# A nanobody interface with 7,8-dihydroneopterin aldolase

The target, 7,8-dihydroneopterin aldolase from Colwelliaceae, has the sequence: MSSIYVEELEIYAILGITEEERKNKQKLIIDYWIDADIGRAMLSDDIDDCVNYRTINKKILEVVLNSSYKTIERLLGVLLDLIISFDGVLHVKLKVAKPGALRYTKNVSITAERSA

The starting binder, a nanobody (VHH), has the sequence: QVQLQESGGGLVQAGGSLRLSCAASGSILSFGNVGWYRQAPGKEREFVAGIVGYGSTKYADSVKGRFTISRDNAKNTVYLQMNSLKPEDTAVYYCAVLPLTATPSQLSDESKVKYWGQGTQVTVSS

The predicted pose of the binder on its target:
Amino acid sequence: MSSIYVEELEIYAILGITEEERKNKQKLIIDYWIDADIGRAMLSDDIDDCVNYRTINKKILEVVLNSSYKTIERLLGVLLDLIISFDGVLHVKLKVAKPGALRYTKNVSITAERSA
Amino acid sequence: QVQLQESGGGLVQAGGSLRLSCAASGSILSFGNVGWYRQAPGKEREFVAGIVGYGSTKYADSVKGRFTISRDNAKNTVYLQMNSLKPEDTAVYYCAVLPLTATPSQLSDESKVKYWGQGTQVTVSS
């Protein structure tokens, strides 16, 4: 088993309930960890035996950029469902952070996990 | 495990309209590659319309200009708006989910479908 870590994906998206949040994209910082079975890929030099993290990241970007969810929790649930739906993914941990959401803090983040 | 449920079918006169809905547990219809297929009595199931991502759509020639597929991400629902219905549109309509790696050209490849709905009957009377 191996873990792929994608660090601090910065993306602007619609998230929240206020009139301003519905109209204006806000910065999100997304971290995710994917546990994959790489046993076959370690025995062969065949790219078809690897979890394609570039494809997963591209899909994450596409979903987030086209999203307008009201809550971080809903966005997390959608992204967990997305990532776990890729073949070869055994477990995902996902953190979504909203910089500046609370006074005197760097950000507020919510972390969630899901196993296949 | 993904469970797909179609709704909105029924009896309609030729020239009329219907809107089919496909709902699913979880979030798969908010981001997934989705097709509509149909099967008339005594015929093979055929592709009708599909959507990849958030704007890439494909239609069978027989329905192009009359049917529109759309996605409501907030409701985790995919729709098929069917206008100018003809008796030859009579069939059981199925919602289908394809792999996340599917291309627009693969939407019409029934062998790539990962999950099928139970179907909804559409009957167009002359």

The site on the target is largely helical. It combines a hydrophobic patch (Val63, Val78, Leu82 and the loop residue Phe86) with polar residues such as Glu62, Asn66, Arg74 and Asp81. The nanobody initially meets it through Ser27 and Phe31 in CDR1, Tyr54 in CDR2 and Leu100 in CDR3. Numbering runs sequentially along each chain and follows no antibody scheme.

All structures and outcomes here come from prediction, and no affinity has been measured. Each design makes one mutation in the nanobody and is compared with the baseline, the best design up to that point.

## CDR3 and CDR1 along the target's Asp81 to Phe86 stretch

The first design changes leucine 100 to isoleucine, where the leucine rests against the target's Leu82, Ser85 and Phe86. The mutation is expected to help, and it enters the baseline. Ile100 keeps Leu82 and Phe86 but leaves Ser85, while the nanobody's neighbouring Thr101 now meets Phe86. Branching closer to the backbone may seat the loop better on this hydrophobic surface.

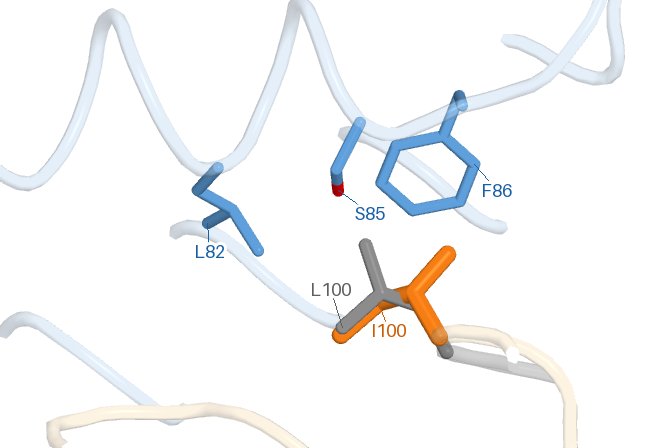
Leucine 100 to isoleucine beside target Leu82, Ser85 and Phe86, with the old side chain in gray, the new one in orange and target residues in blue. The close-ups each come from a single predicted structure, whose polar contacts are dashed; only those that persist from model to model count as bonds in the text.

In CDR1, serine 27 to tyrosine replaces a residue that hydrogen-bonds to the target's Arg74 and Asp81, lies against Val78 and Asp81, and also bonds to Asp81 through its backbone. This is expected to hurt badly. The complex can no longer be modelled with confidence, perhaps because the loop, as it stands, cannot place a ring to make up for the serine's hydrogen bonds.

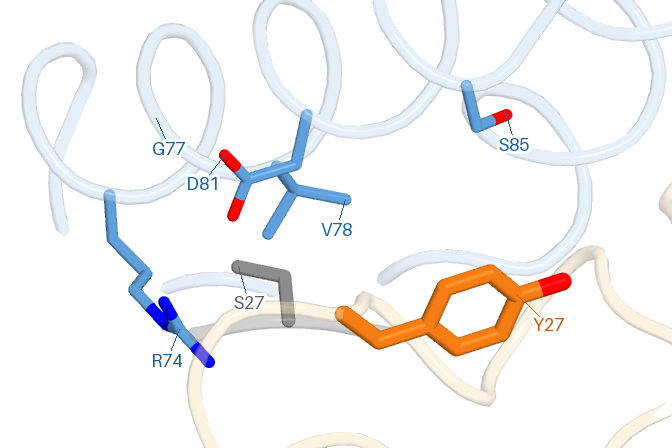
Serine 27 to tyrosine, overlaid on the baseline pose near target Arg74, Gly77, Val78 and Asp81.

Isoleucine 100 to tyrosine puts a ring where the isoleucine contacts the target's Leu82 and Phe86. The prediction is that this hurts severely. No reliable binding arrangement emerges, and a long, rigid side chain with a polar tip may be a poor match for the space.

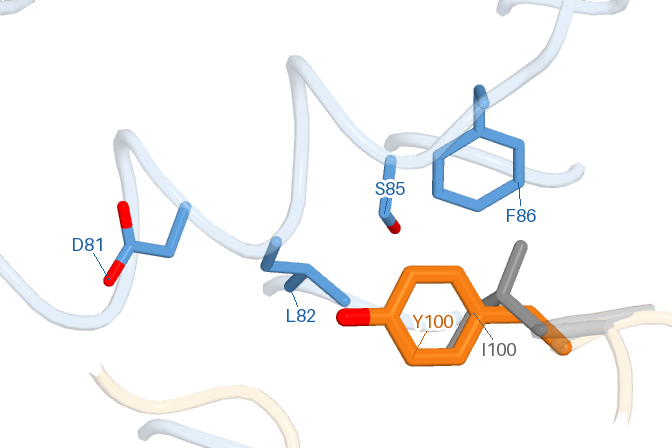
Isoleucine 100 to tyrosine, overlaid on the baseline pose near target Asp81, Leu82, Ser85 and Phe86.

## CDR2 and the serines of CDR1

The nanobody's Tyr54 lies across the target's Glu62, Val63 and Asn66. Trimming tyrosine 54 to alanine is expected to hurt. The alanine still touches Glu62 and Asn66 but no longer reaches Val63, suggesting that the ring supplies useful hydrophobic contact.

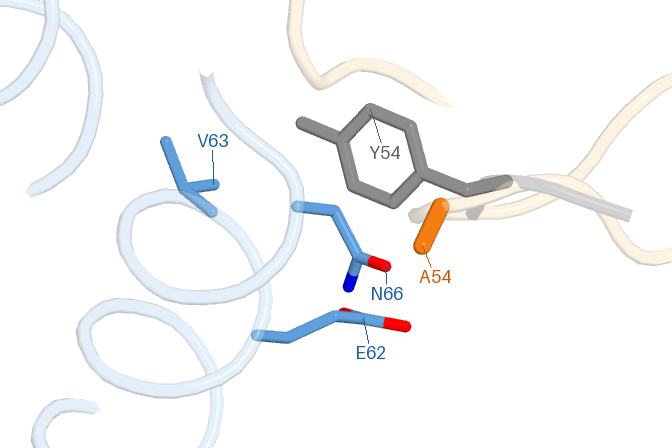
Tyrosine 54 to alanine beside target Glu62, Val63 and Asn66.

Tyrosine 54 to glutamine offers the same target residues a flexible, polar side chain. It too is expected to hurt. Only the contact with Glu62 remains, so length and hydrogen-bonding capacity apparently cannot stand in for a flat ring.

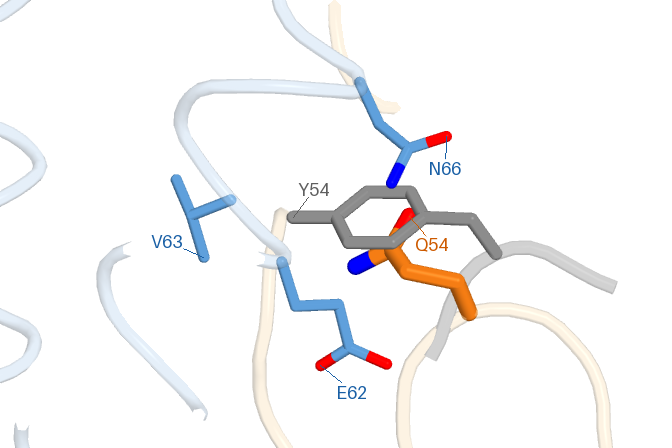
Tyrosine 54 to glutamine beside target Glu62, Val63 and Asn66.

Serine 27 to aspartate introduces a negative charge where the serine bonds to the target's Arg74 and Asp81. The change is expected to hurt a great deal, and the nanobody's placement becomes uncertain. Although aspartate could pair with Arg74, repulsion from Asp81 plausibly outweighs that attraction.

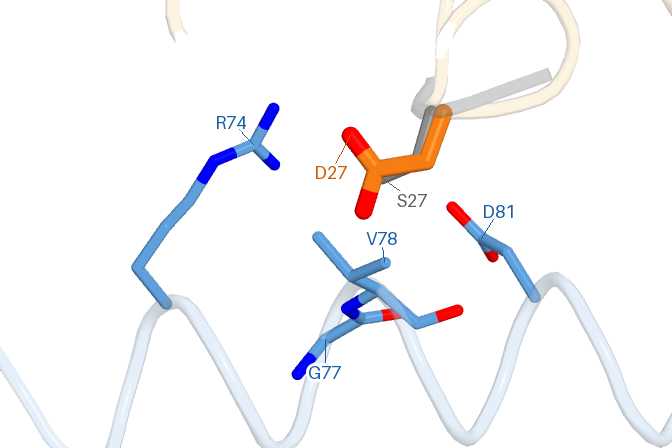
Serine 27 to aspartate, overlaid on the baseline pose near target Arg74, Val78 and Asp81.

Serine 30 to glycine removes a side chain that only grazes the target's Tyr69 and Arg74. The mutation is expected to hurt sharply, leaving no dependable model of the complex. Such faint contacts do not explain the loss, though glycine may loosen CDR1.

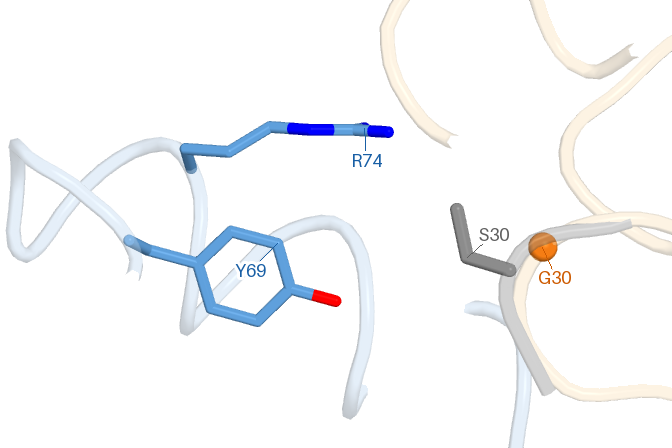
Serine 30 to glycine near target Tyr69 and Arg74.

Back in CDR2, glycine 53 to phenylalanine adds bulk at a position in marginal contact with the target's Glu62. This is expected to hurt greatly. The binding mode is left unresolved, possibly because a side chain here crowds the target helix or disturbs a backbone shape that needs glycine.

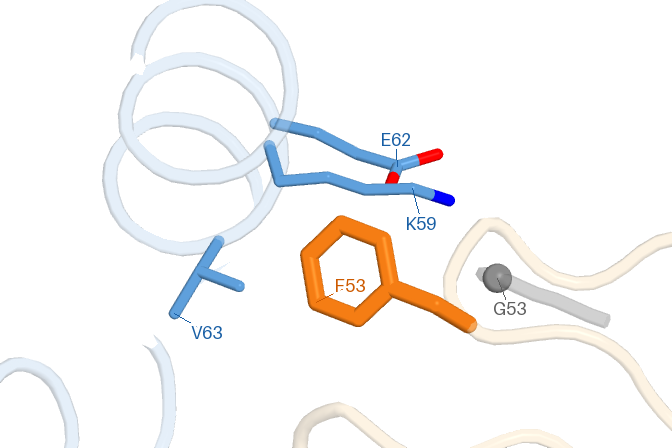
Glycine 53 to phenylalanine, overlaid on the baseline pose near target Lys59, Glu62 and Val63.

Tyrosine 54 to phenylalanine takes the hydroxyl off the ring that covers the target's Glu62, Val63 and Asn66. It is expected to make little difference, and the baseline keeps tyrosine. Phenylalanine preserves the same contacts. Together with the alanine and glutamine designs, this points to the ring as the useful part of the residue.

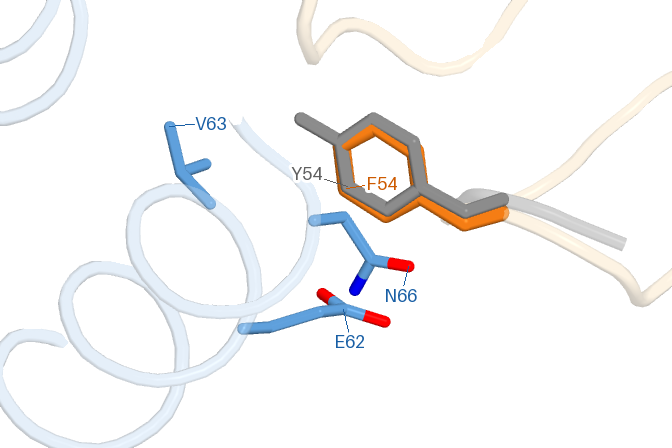
Tyrosine 54 to phenylalanine beside target Glu62, Val63 and Asn66.

Glycine 53 to asparagine places a modest polar side chain where the glycine brushes the target's Glu62. The expectation is that it hurts heavily, with no trustworthy complex predicted. Since both a polar and an aromatic replacement fare poorly, the absence of a side chain may be what matters.

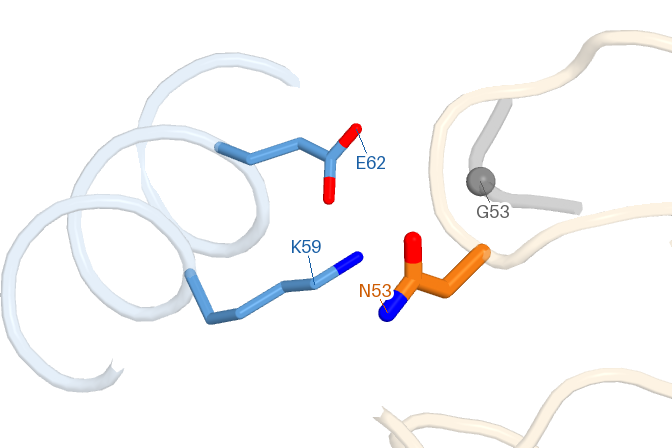
Glycine 53 to asparagine, overlaid on the baseline pose near target Lys59 and Glu62.

## The hydrophobic patch around target Leu82

The nanobody's Phe31 nestles among the target's Val63, Val78, Asp81 and Leu82. Changing phenylalanine 31 to tyrosine is expected to hurt severely. The model loses confidence in how the chains meet. The added hydroxyl probably has neither room nor a good partner in this mostly nonpolar setting, unlike the hydroxyl at position 54.

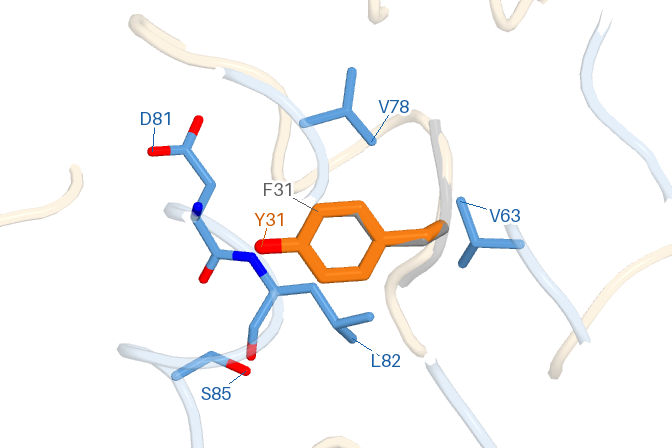
Phenylalanine 31 to tyrosine among target Val63, Val78, Asp81 and Leu82.

Isoleucine 100 to alanine shortens the side chain that meets the target's Leu82 and Phe86. This is expected to hurt badly, and no convincing interface forms. Alanine likely leaves the patch uncovered. Given the tyrosine result, the position seems to call for a medium-sized aliphatic residue.

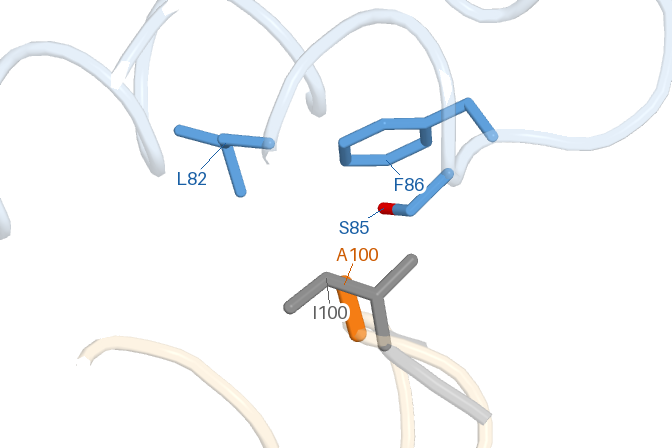
Isoleucine 100 to alanine beside target Leu82, Ser85 and Phe86.

Phenylalanine 31 to histidine sets a smaller, polar ring against the target's Val63, Val78, Asp81 and Leu82. The mutation is expected to hurt greatly, and the docking is again unreliable. As with tyrosine, the likely cost is burying polar atoms against hydrophobic side chains.

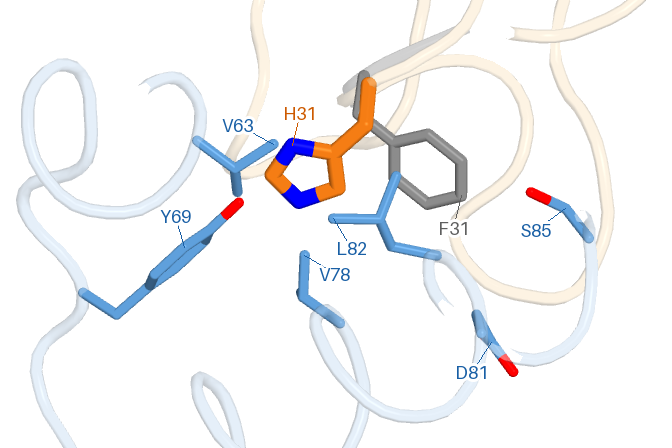
Phenylalanine 31 to histidine, overlaid on the baseline pose near target Val63, Val78, Asp81 and Leu82.

## Loop contacts from target Tyr69 to Phe86

Serine 30 to tyrosine enlarges a residue that lightly touches the target's Tyr69 and Arg74. It is expected to hurt a great deal. The prediction settles on no credible arrangement, and since glycine also fares poorly, the serine may support the loop's shape in a way that neither replacement can.

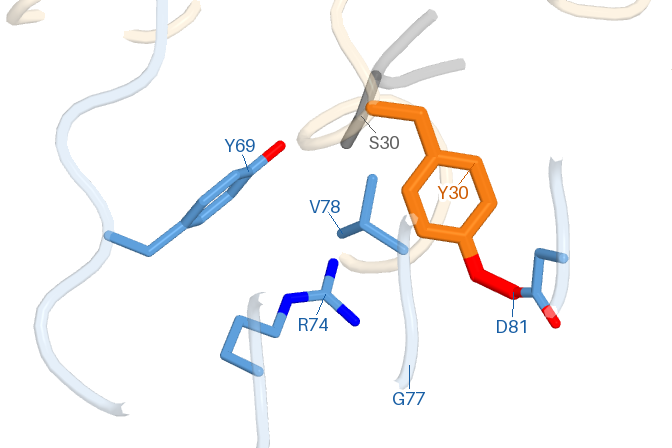
Serine 30 to tyrosine near target Tyr69, Arg74 and Val78.

Glycine 26 to serine adds a small side chain at the start of CDR1, where the glycine skims the target's Asp81. This mutation is expected to help, and it joins Ile100 in the baseline. Ser26 has the same slight contact with Asp81, so the contacts do not account for the gain. One possibility is that serine restricts the backbone to a more favorable shape.

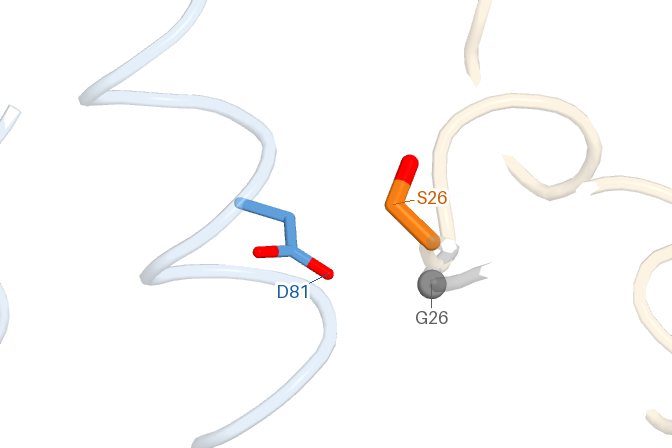
Glycine 26 to serine beside target Asp81.

In this baseline, the nanobody's Ser30 sits at the fringe of the target's Tyr69, Arg74 and Val78. Converting serine 30 to tryptophan is expected to hurt severely, and the complex cannot be placed with any assurance. Every replacement tried here, smaller or larger, is consistent with a structural role for serine.

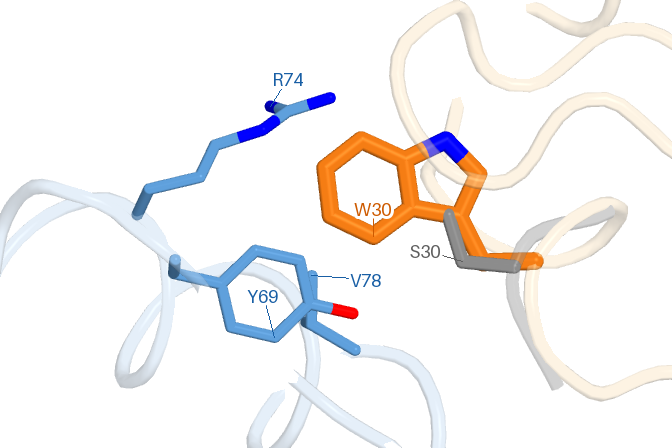
Serine 30 to tryptophan near target Tyr69, Arg74 and Val78.

Serine 27 to tyrosine is now made with Ser26 beside it, again replacing the side chain that hydrogen-bonds to the target's Arg74 and Asp81 and touches Val78. Here it is expected to help greatly, and it is carried forward. The ring lies along Arg74, Gly77, Val78 and Asp81, giving up the side-chain hydrogen bonds but keeping the backbone bond to Asp81. The nanobody's framework residue Ala74 also gains a backbone hydrogen bond to the target's Arg74.

Because Gly77 has no side chain, it plausibly leaves a shelf on the helix for a flat ring. The earlier Tyr27 design differs only at position 26, so the predicted benefit depends on that neighbour, perhaps through the way Ser26 positions the loop.

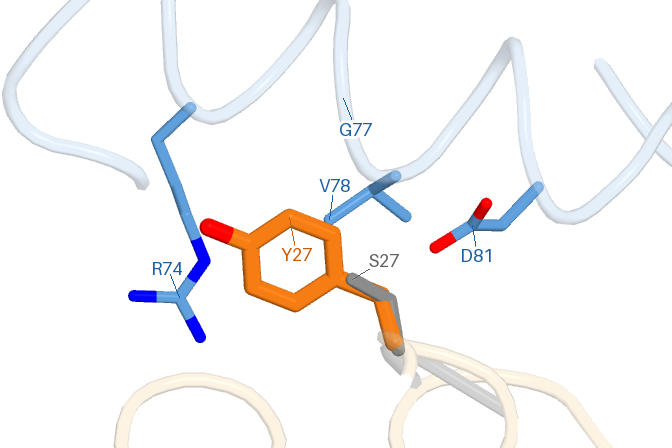
Serine 27 to tyrosine beside target Arg74, Gly77, Val78 and Asp81.

Threonine 101 to aspartate alters the CDR3 residue that leans on the target's Phe86. The change is expected to hurt, so threonine stays. Asp101 makes no lasting contact with the target, probably because a carboxylate prefers water to an aromatic face.

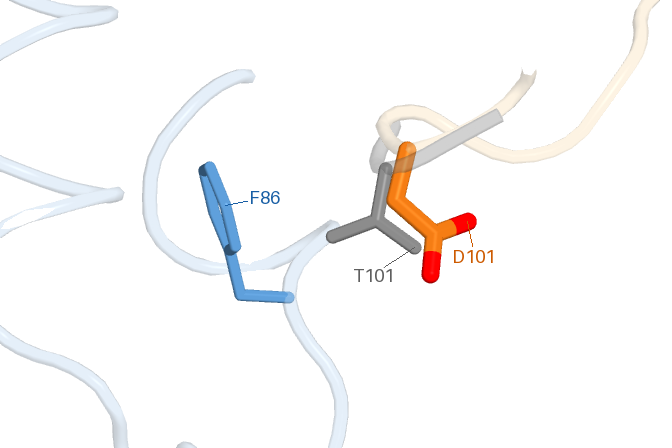
Threonine 101 to aspartate beside target Phe86.

## The interface as a whole

The best design combines glycine 26 to serine, serine 27 to tyrosine and leucine 100 to isoleucine: QVQLQESGGGLVQAGGSLRLSCAASSYILSFGNVGWYRQAPGKEREFVAGIVGYGSTKYADSVKGRFTISRDNAKNTVYLQMNSLKPEDTAVYYCAVLPITATPSQLSDESKVKYWGQGTQVTVSS

It is predicted to be far better than the starting nanobody, and its interface is modelled with confidence. In this model Phe31 contacts the target's Asp81 and Leu82, and Ile100 reaches Lys59 as well as Leu82 and Phe86. The framework contributes too: the nanobody's Asn73 hydrogen-bonds to the backbone of the target's Asn66, and both Asn73 and Ala74 make backbone hydrogen bonds to the target's Arg74.

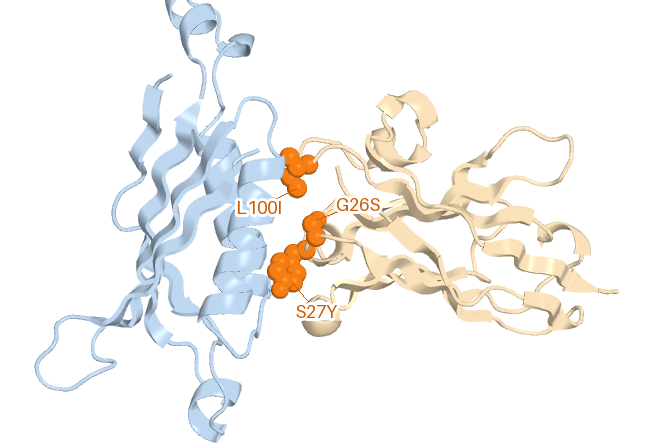
The whole final complex, with the target in pale blue, the nanobody in pale orange and the side chains that differ from the start as orange spheres.

The predictions favor a binder that covers this site with rings and aliphatic side chains. They favor tyrosine at 27 over the target's Gly77 and Val78, provided serine occupies 26, and a nonpolar phenylalanine at 31 against Leu82. Position 54 does best with an aromatic ring, tyrosine or phenylalanine, across Glu62, Val63 and Asn66. Isoleucine at 100 and threonine at 101 suit the surface around Phe86.

They disfavor aspartate at 27 or 101, polar rings at 31, loss of the ring at 54, and either a very small or a bulky aromatic residue at 100. Ser30 and Gly53 are best left in place, since every replacement tried is expected to hurt greatly even though they make so little contact with the target.